# Minibinder edits against an Oceanospirillales protein

The target is a carboxypeptidase regulatory-like domain-containing protein from Oceanospirillales.

Target sequence: MTSPMLLSGVGRLWWLSALMLIVTLMPVSELRASGPVGALVSGQVISSANQKPIPGLTVQLLHPQLGRSQPAVTDRNGFFTFYDIPQRDTPFYLEILWGKEPVYRDQVLIRQDQVALPVIQL

Starting minibinder: MSEDEFAKFYADEMQEANSKFLKEWRKKNKGKSPGKDMSDEDFDEFMDFMDEAREKFFKSGKWQ

Computed backbone of the complex, before any changes:
Amino acid sequence: MTSPMLLSGVGRLWWLSALMLIVTLMPVSELRASGPVGALVSGQVISSANQKPIPGLTVQLLHPQLGRSQPAVTDRNGFFTFYDIPQRDTPFYLEILWGKEPVYRDQVLIRQDQVALPVIQL
Amino acid sequence: MSEDEFAKFYADEMQEANSKFLKEWRKKNKGKSPGKDMSDEDFDEFMDFMDEAREKFFKSGKWQ
């Protein structure tokens, strides 16, 4: 009998240890990716000439260290919303494009969970 | 597609539509700014154009 497949419970425990190693190689950062809740940032864009909301504008946030946010587009009422923006003590820049033409750039502070920007007149 | 991919795709489509309207508008309004110099009539046409672009985008299903 040369089939001692019952090298026994030791072999079984060894596989469990291997699984523990594989689990510990999974990035713990996934479990800690739930850090501070990102900010909700909203605003509205209207025309200074007629006070009507301006739809279809591209809006982005930029931060020197974080880069660009995903773009938002103003809706029928001129509103835009960004979700999950990291809070920082250093200013972001809010940029607005009409088509491909930049029409607005200003600094904004995002230091709380919800930021409602002042109405933006173009 | 993911939320991030949708946001970029939608923004690109709306930016392209907006740019098309502006190109035509600027042929008749050289040297003017759309934020300050667009007439009320042209602005209403812009709003209608962008509403149509938005409707076409969602009806097209391209983002799915």

All structures and effects on binding described here are computed, and none has been checked by experiment.

## Gln15→Met

With Gln15→Met in the binder's first helix, predicted affinity is higher than for the starting design. Gln15 hydrogen-bonds to the backbone of target Gly99 and lies against Gly99 and Lys100. Met15 gives up that bond and rests on target Thr58 and Lys100, while binder Ser19 also settles against Lys100. A flexible nonpolar chain probably suits the carbon-rich parts of these two side chains. This design becomes the incumbent.

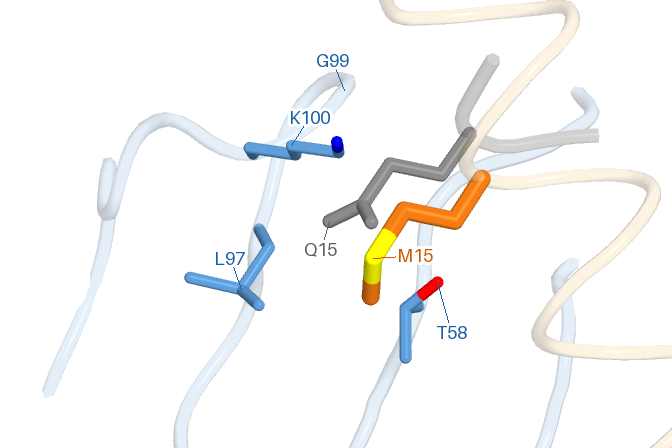
Gln15→Met near target Thr58, Gly99 and Lys100, with the old side chain in gray, the new one in orange and target residues in blue. Only one of the repeated predictions is pictured each time, with dashes for its possible hydrogen bonds; the description keeps to bonds found in a majority of the models.

## Tyr10→Arg + Asp51→Glu

Tyr10→Arg + Asp51→Glu is predicted to weaken binding greatly, and no reliable complex emerges. In the incumbent, Tyr10 covers target Val73, and Asp51 in the second helix forms a salt bridge with target Arg76. Arginine puts a charge beside a nonpolar residue, and glutamate keeps its charge but lengthens its reach. Either could be responsible.

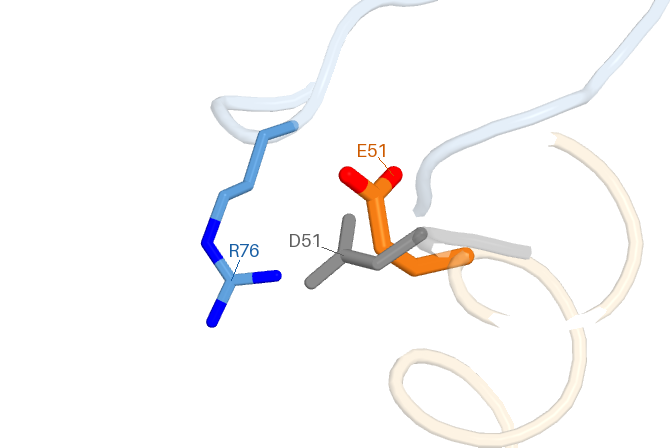
Asp51→Glu beside target Arg76, overlaid on the earlier pose.

## Lys8→Glu + Ala11→Gln

The design with Lys8→Glu + Ala11→Gln ranks far worse than the incumbent. Its placement on the target is uncertain. Binder Lys8 only grazes target Gln70 and Pro71, whereas Ala11 sits directly against Pro71. A glutamine may not fit where a methyl group lets the helix approach closely, although the charge reversal is not tested separately.

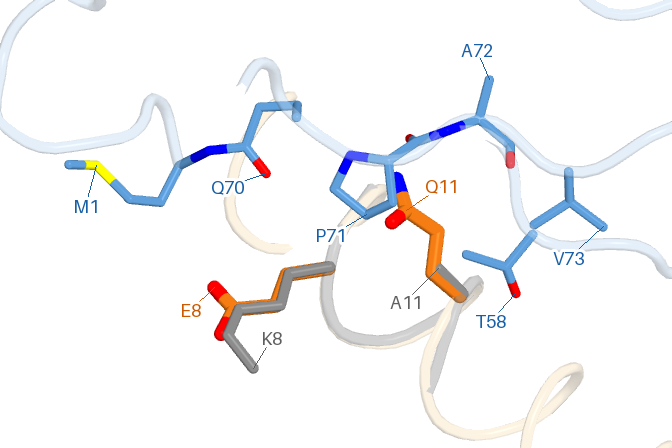
Lys8→Glu + Ala11→Gln near target Gln70 and Pro71, overlaid on the earlier pose.

## Phe46→Pro

Phe46→Pro is expected to reduce affinity sharply. The incumbent's Phe46, in the second helix, lies against the rings of target Pro55 and Trp98. Proline removes that aromatic surface and lacks the backbone NH that a helix needs. Both losses plausibly explain why the design finds no dependable binding position.

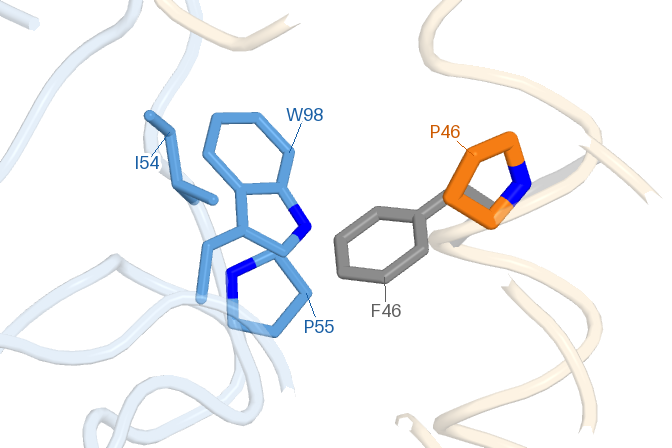
Phe46→Pro near target Pro55 and Trp98, overlaid on the earlier pose.

## Leu22→Val + Arg26→Ser

Predicted affinity is much lower with Leu22→Val + Arg26→Ser, and the complex cannot be modelled with confidence. Binder Leu22 touches target Trp98 and Glu101, and Arg26 forms a salt bridge with Glu101. Both replacements are shorter and may leave this part of the first helix out of reach of the target.

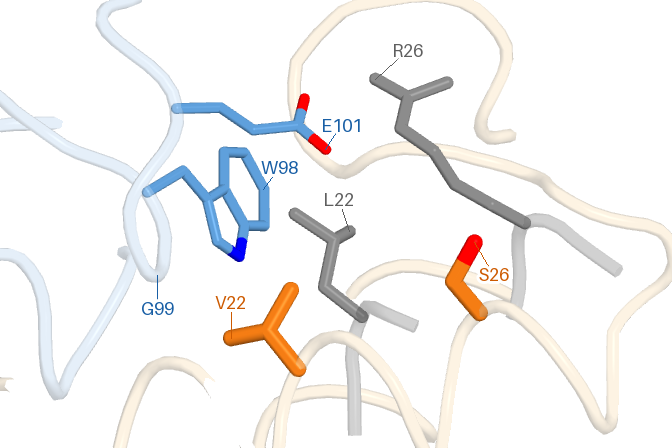
Leu22→Val + Arg26→Ser near target Trp98 and Glu101, overlaid on the earlier pose.

## Arg26→His

Arg26→His leaves predicted affinity about the same. Histidine replaces the salt bridge and packing at target Glu101 with a hydrogen bond, and binder Lys8 gains contact with target Gln70. A polar partner for Glu101 thus appears sufficient, even without a full positive charge. The incumbent keeps Arg26.

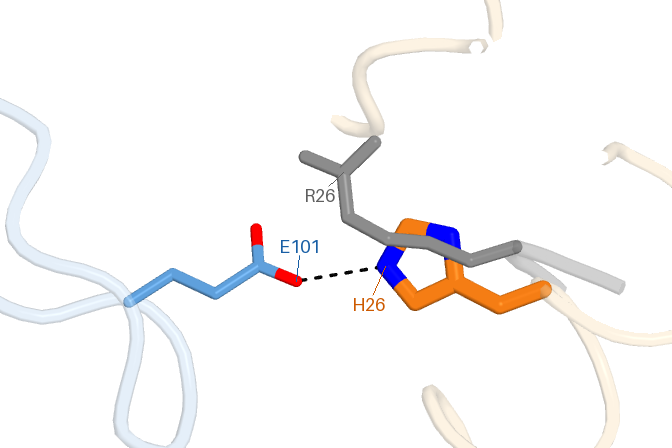
Arg26→His beside target Glu101.

## Met15→Gln + Asn18→Gln

Met15→Gln + Asn18→Gln is expected to give a much weaker binder. The incumbent's Asn18 hydrogen-bonds to target Trp98 and to the backbone of Gly56 and Gly99. Here the binder shifts, with Gln18 bonding to the backbone of target Pro71 and Val73, and Gln15 leaving Thr58 and Lys100 for Val73 and Asp75. The starting design carries Gln15 without this shift, which suggests that one extra methylene at position 18 is enough to upset the fit.

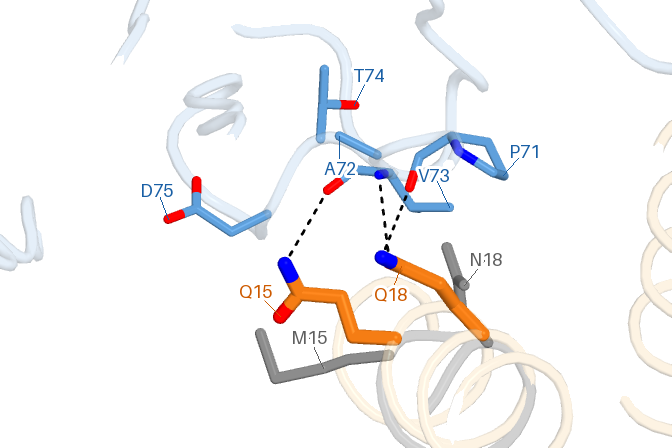
Met15→Gln + Asn18→Gln near target Pro71, Val73 and Asp75, with the old binder overlaid on the new pose.

## Met15→Asp

Met15→Asp ranks far worse than the incumbent. Aspartate still touches target Lys100 and hydrogen-bonds to its backbone, but contact with Thr58 disappears. Binder Asn18 also loses its bond to target Gly99. Binder Arg54 gains contact with target Arg76, a pairing of like charges. Despite the nearby lysine, position 15 seems to benefit more from length and nonpolar surface than from a negative charge.

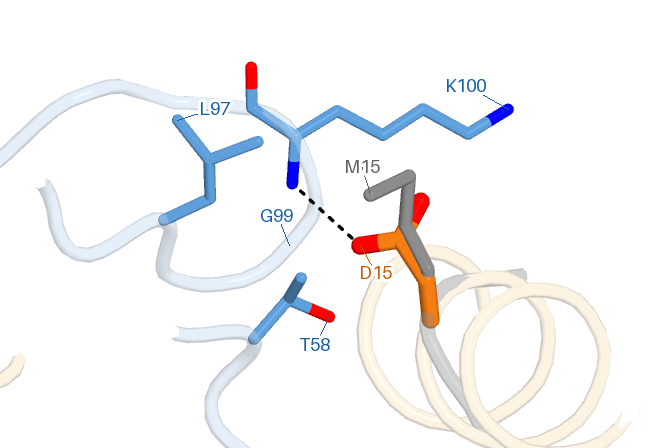
Met15→Asp near target Thr58, Gly99 and Lys100.

## Lys8→Ser + Asn18→Glu

Lys8→Ser + Asn18→Glu is predicted to weaken binding substantially. The binder again adopts a different position. Glu18 leaves target Gly56, Trp98 and Gly99 for Ala72 and Val73, and Ser8 hydrogen-bonds to target Arg76. Unlike asparagine, a charged glutamate cannot donate side-chain hydrogen bonds, which may explain the move, though Ser8 could contribute.

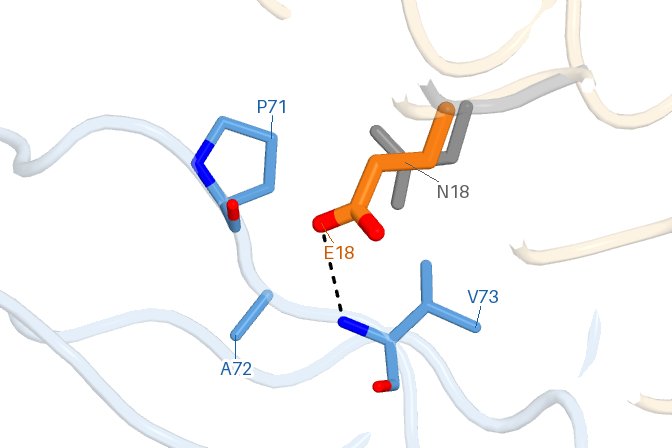
Asn18→Glu near target Ala72 and Val73, with the old binder overlaid on the new pose.

## Lys8→Thr + Asn18→Pro

With Lys8→Thr + Asn18→Pro, predicted affinity is far lower and no trustworthy binding arrangement is found. Proline cannot reproduce the bonds from binder Asn18 to target Gly56, Trp98 and Gly99, and it may kink the first helix. Threonine replaces a lysine with only marginal contact, but its share of the effect is unknown.

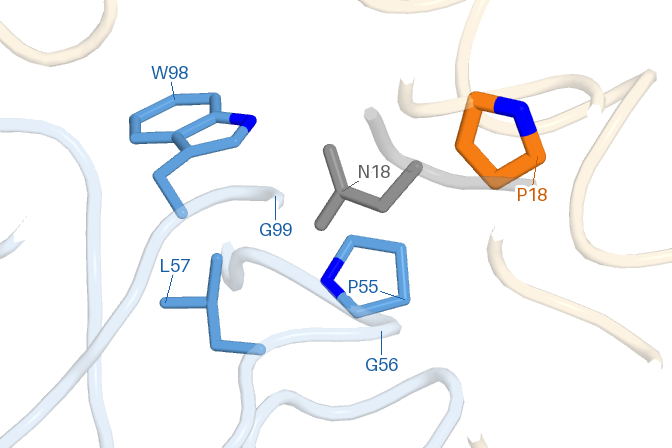
Asn18→Pro near target Gly56, Trp98 and Gly99, overlaid on the earlier pose.

## Glu5→Lys + Met14→Leu

The Glu5→Lys + Met14→Leu design is expected to be a far weaker binder, and its docking is unresolved. Binder Glu5 has no persistent target contact, while Met14 rests on target Val73. Branched leucine may fit there less well than methionine, or the charge reversal may act indirectly. The contacts alone do not explain so large a loss.

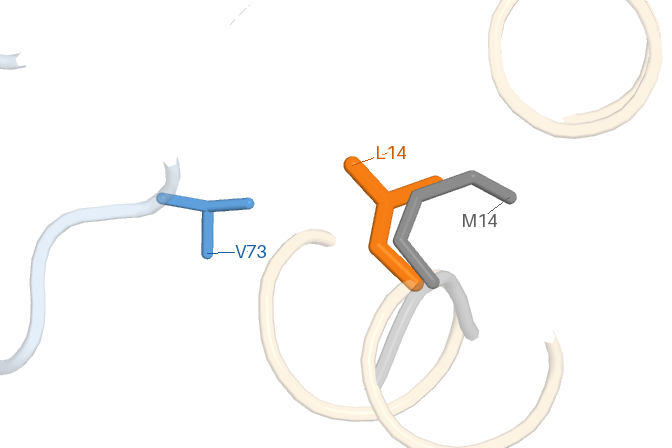
Met14→Leu beside target Val73.

## Asp4→Asn + Phe43→Trp

Asp4→Asn + Phe43→Trp is expected to reduce affinity markedly. Binder position 4 keeps its contact with target Gln70. In the second helix, Phe43 lies against target Lys52 and Ile54, whereas Trp43 leaves Lys52 and touches Ser47, Asn50, Ile54 and Trp98. The larger ring thus reaches more of the target with no net benefit, and the contacts offer no clear reason for the drop.

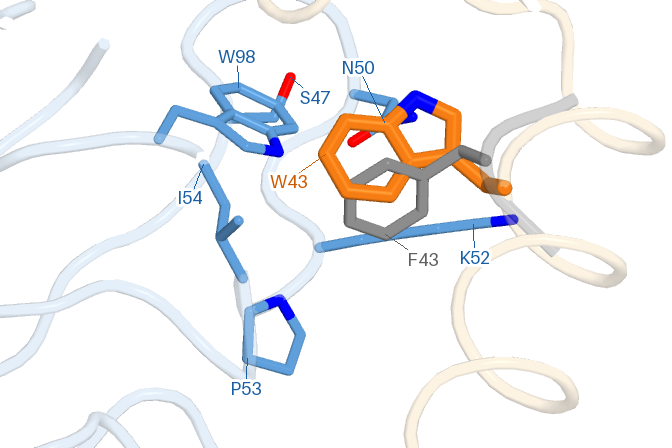
Phe43→Trp among target Ser47, Asn50, Lys52, Ile54 and Trp98.

## Arg26→Ile + Asp44→Ser

The design carrying Arg26→Ile + Asp44→Ser ranks much worse. The salt bridges from binder Arg26 to target Glu101 and from binder Asp44 to target Lys52 both vanish, and neither new residue holds a lasting contact. Binder Asn18 also loses its bond to target Gly99. Unlike histidine, isoleucine offers Glu101 no polar partner, but that cost cannot be separated from the one at position 44.

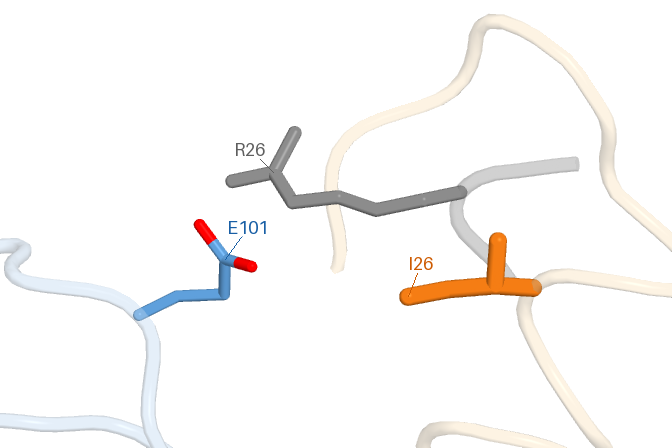
Arg26→Ile beside target Glu101.

## Tyr10→Asn + Phe43→Ala

Tyr10→Asn + Phe43→Ala is predicted to weaken binding severely, leaving no convincing complex. The edits remove an aromatic ring from each helix: Tyr10 on target Val73, and Phe43 on target Lys52 and Ile54. The small replacements probably leave these nonpolar surfaces uncovered.

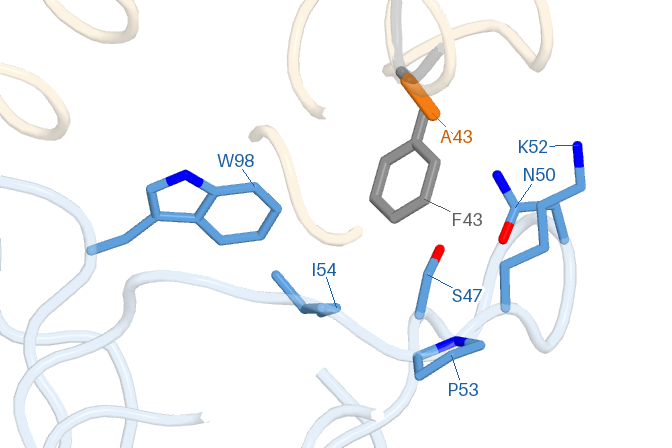
Phe43→Ala near target Lys52 and Ile54, overlaid on the earlier pose.

## Lys8→Glu + Gly35→Val

Lys8→Glu + Gly35→Val is expected to enhance affinity. Gly35, in the loop between the binder's helices, makes a backbone hydrogen bond to target Ser47. Val35 instead nestles against target Trp98, Val103 and Leu122, and Glu8 rests on target Pro71. Covering that hydrophobic patch is a plausible source of the gain, though neither edit is tested alone. That Glu8 is tolerated here also points to Ala11→Gln as the likelier problem in the earlier pairing. Both edits pass into the new incumbent.

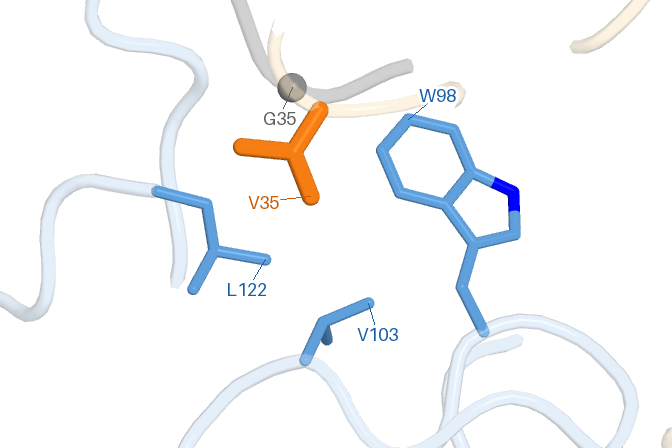
Gly35→Val against target Trp98, Val103 and Leu122.

## Met15→Gln + Asn18→Leu

Predicted affinity is much lower for Met15→Gln + Asn18→Leu than for the new incumbent, and the binder has no well-defined position. Leucine is close to asparagine in shape but cannot form its hydrogen bonds to target Gly56, Trp98 and Gly99. The design also gives up the methionine that touches target Thr58 and Lys100. The result is consistent with position 18 needing polarity as well as the right size.

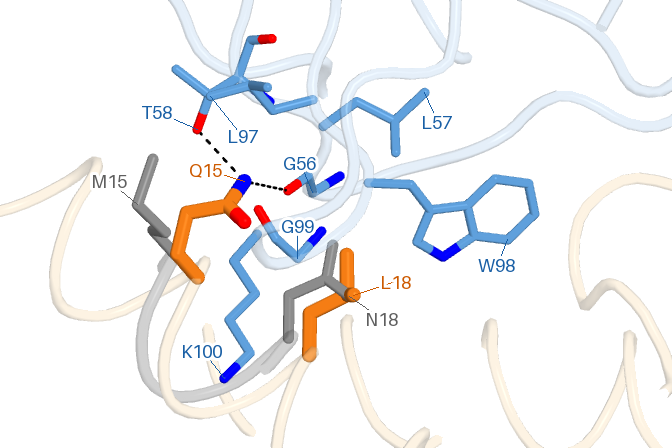
Met15→Gln + Asn18→Leu near target Gly56, Thr58, Trp98, Gly99 and Lys100.

## Glu16→Arg + Arg54→Phe

The Glu16→Arg + Arg54→Phe design is expected to be a stronger binder than the incumbent. Arg54, in the second helix, has no stable target contact, whereas Phe54 lies against target Pro55, Gly56, Asp75 and Arg76. Binder Asp51 also gains packing against Arg76. Arg16 forfeits the salt bridge from Glu16 to target Lys100 and forms nothing lasting in its place. The new ring contacts and the removal of a positive charge near Arg76 may outweigh that loss, but the edits are not separated. Both are carried forward.

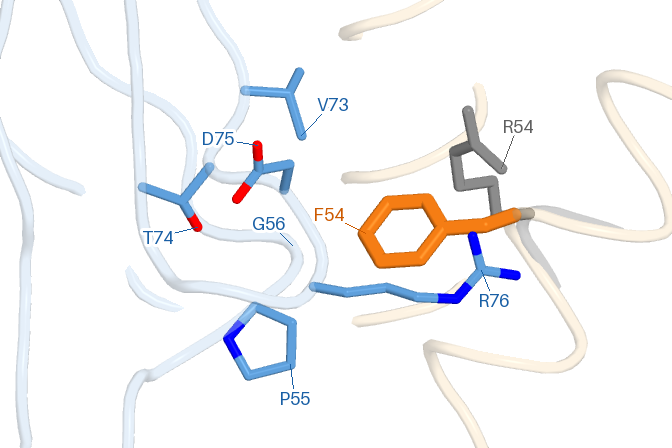
Arg54→Phe against target Pro55, Gly56, Asp75 and Arg76.

## Asp4→Ala + Phe9→Leu

With Asp4→Ala + Phe9→Leu, the design ranks about level with the incumbent. Ala4 touches target Gln70 as Asp4 does, and binder position 9 makes no sustained target contact with either side chain. Neither the acid nor the ring appears essential. The incumbent is retained.

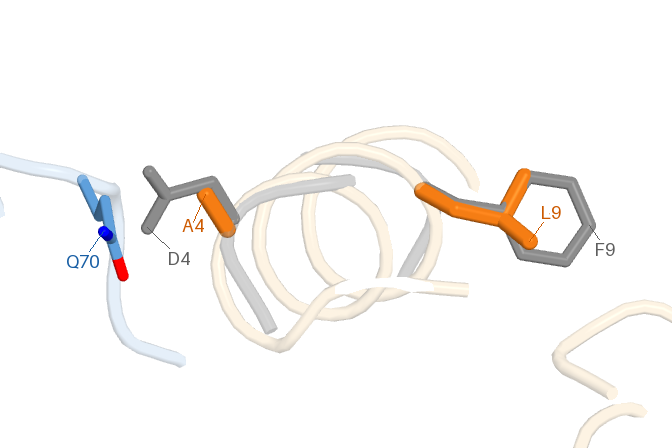
Asp4→Ala + Phe9→Leu, shown with target Gln70.

## The resulting design

The best design carries Lys8→Glu + Gln15→Met + Glu16→Arg + Gly35→Val + Arg54→Phe. It ranks far better than the starting design, and its interface is modelled with confidence.

Final sequence: MSEDEFAEFYADEMMRANSKFLKEWRKKNKGKSPVKDMSDEDFDEFMDFMDEAFEKFFKSGKWQ

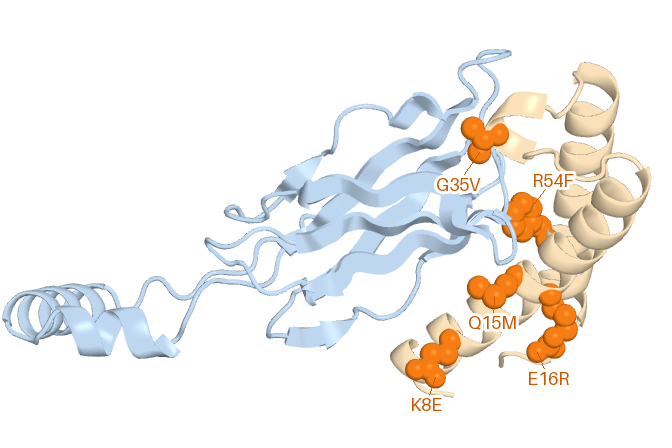
The whole final complex, with the target in pale blue, the binder in pale orange and side chains that differ from the start as orange spheres.

## What the target wants from a binder

The predictions favor a short polar anchor surrounded by nonpolar packing. Binder Asn18 supplies the anchor by bonding to the backbone of target Gly56 and Gly99. Every design that replaces it ranks far worse, although each carries a second edit.

Around it, binder Leu22, Pro34, Val35, Met38, Phe43 and Phe46 enclose target Trp98, with Val35 extending to Val103 and Leu122. Binder Phe46, Met47, Met50 and Phe54 cover target Pro55. Along the first helix, the favored designs keep Tyr10 and Met14 on target Val73 and a small Ala11 against target Pro71. At position 15, methionine is preferred to glutamine or aspartate.

Polar contacts complete the interface. Arginine or histidine at binder position 26 suits target Glu101, and binder Asp44 and Asp51 pair with target Lys52 and Arg76. The salt bridge from position 16 appears dispensable, at least alongside Phe54, and positions 4 and 9 allow some variation.

The predictions argue against proline at these helical contacts, a longer or nonpolar residue at position 18, stripping away the interface's aromatic rings, and removing the partners of target Glu101 and Lys52 together. Added bulk is no guarantee either, since the design with Trp43 touches more of the target yet is expected to bind much more weakly.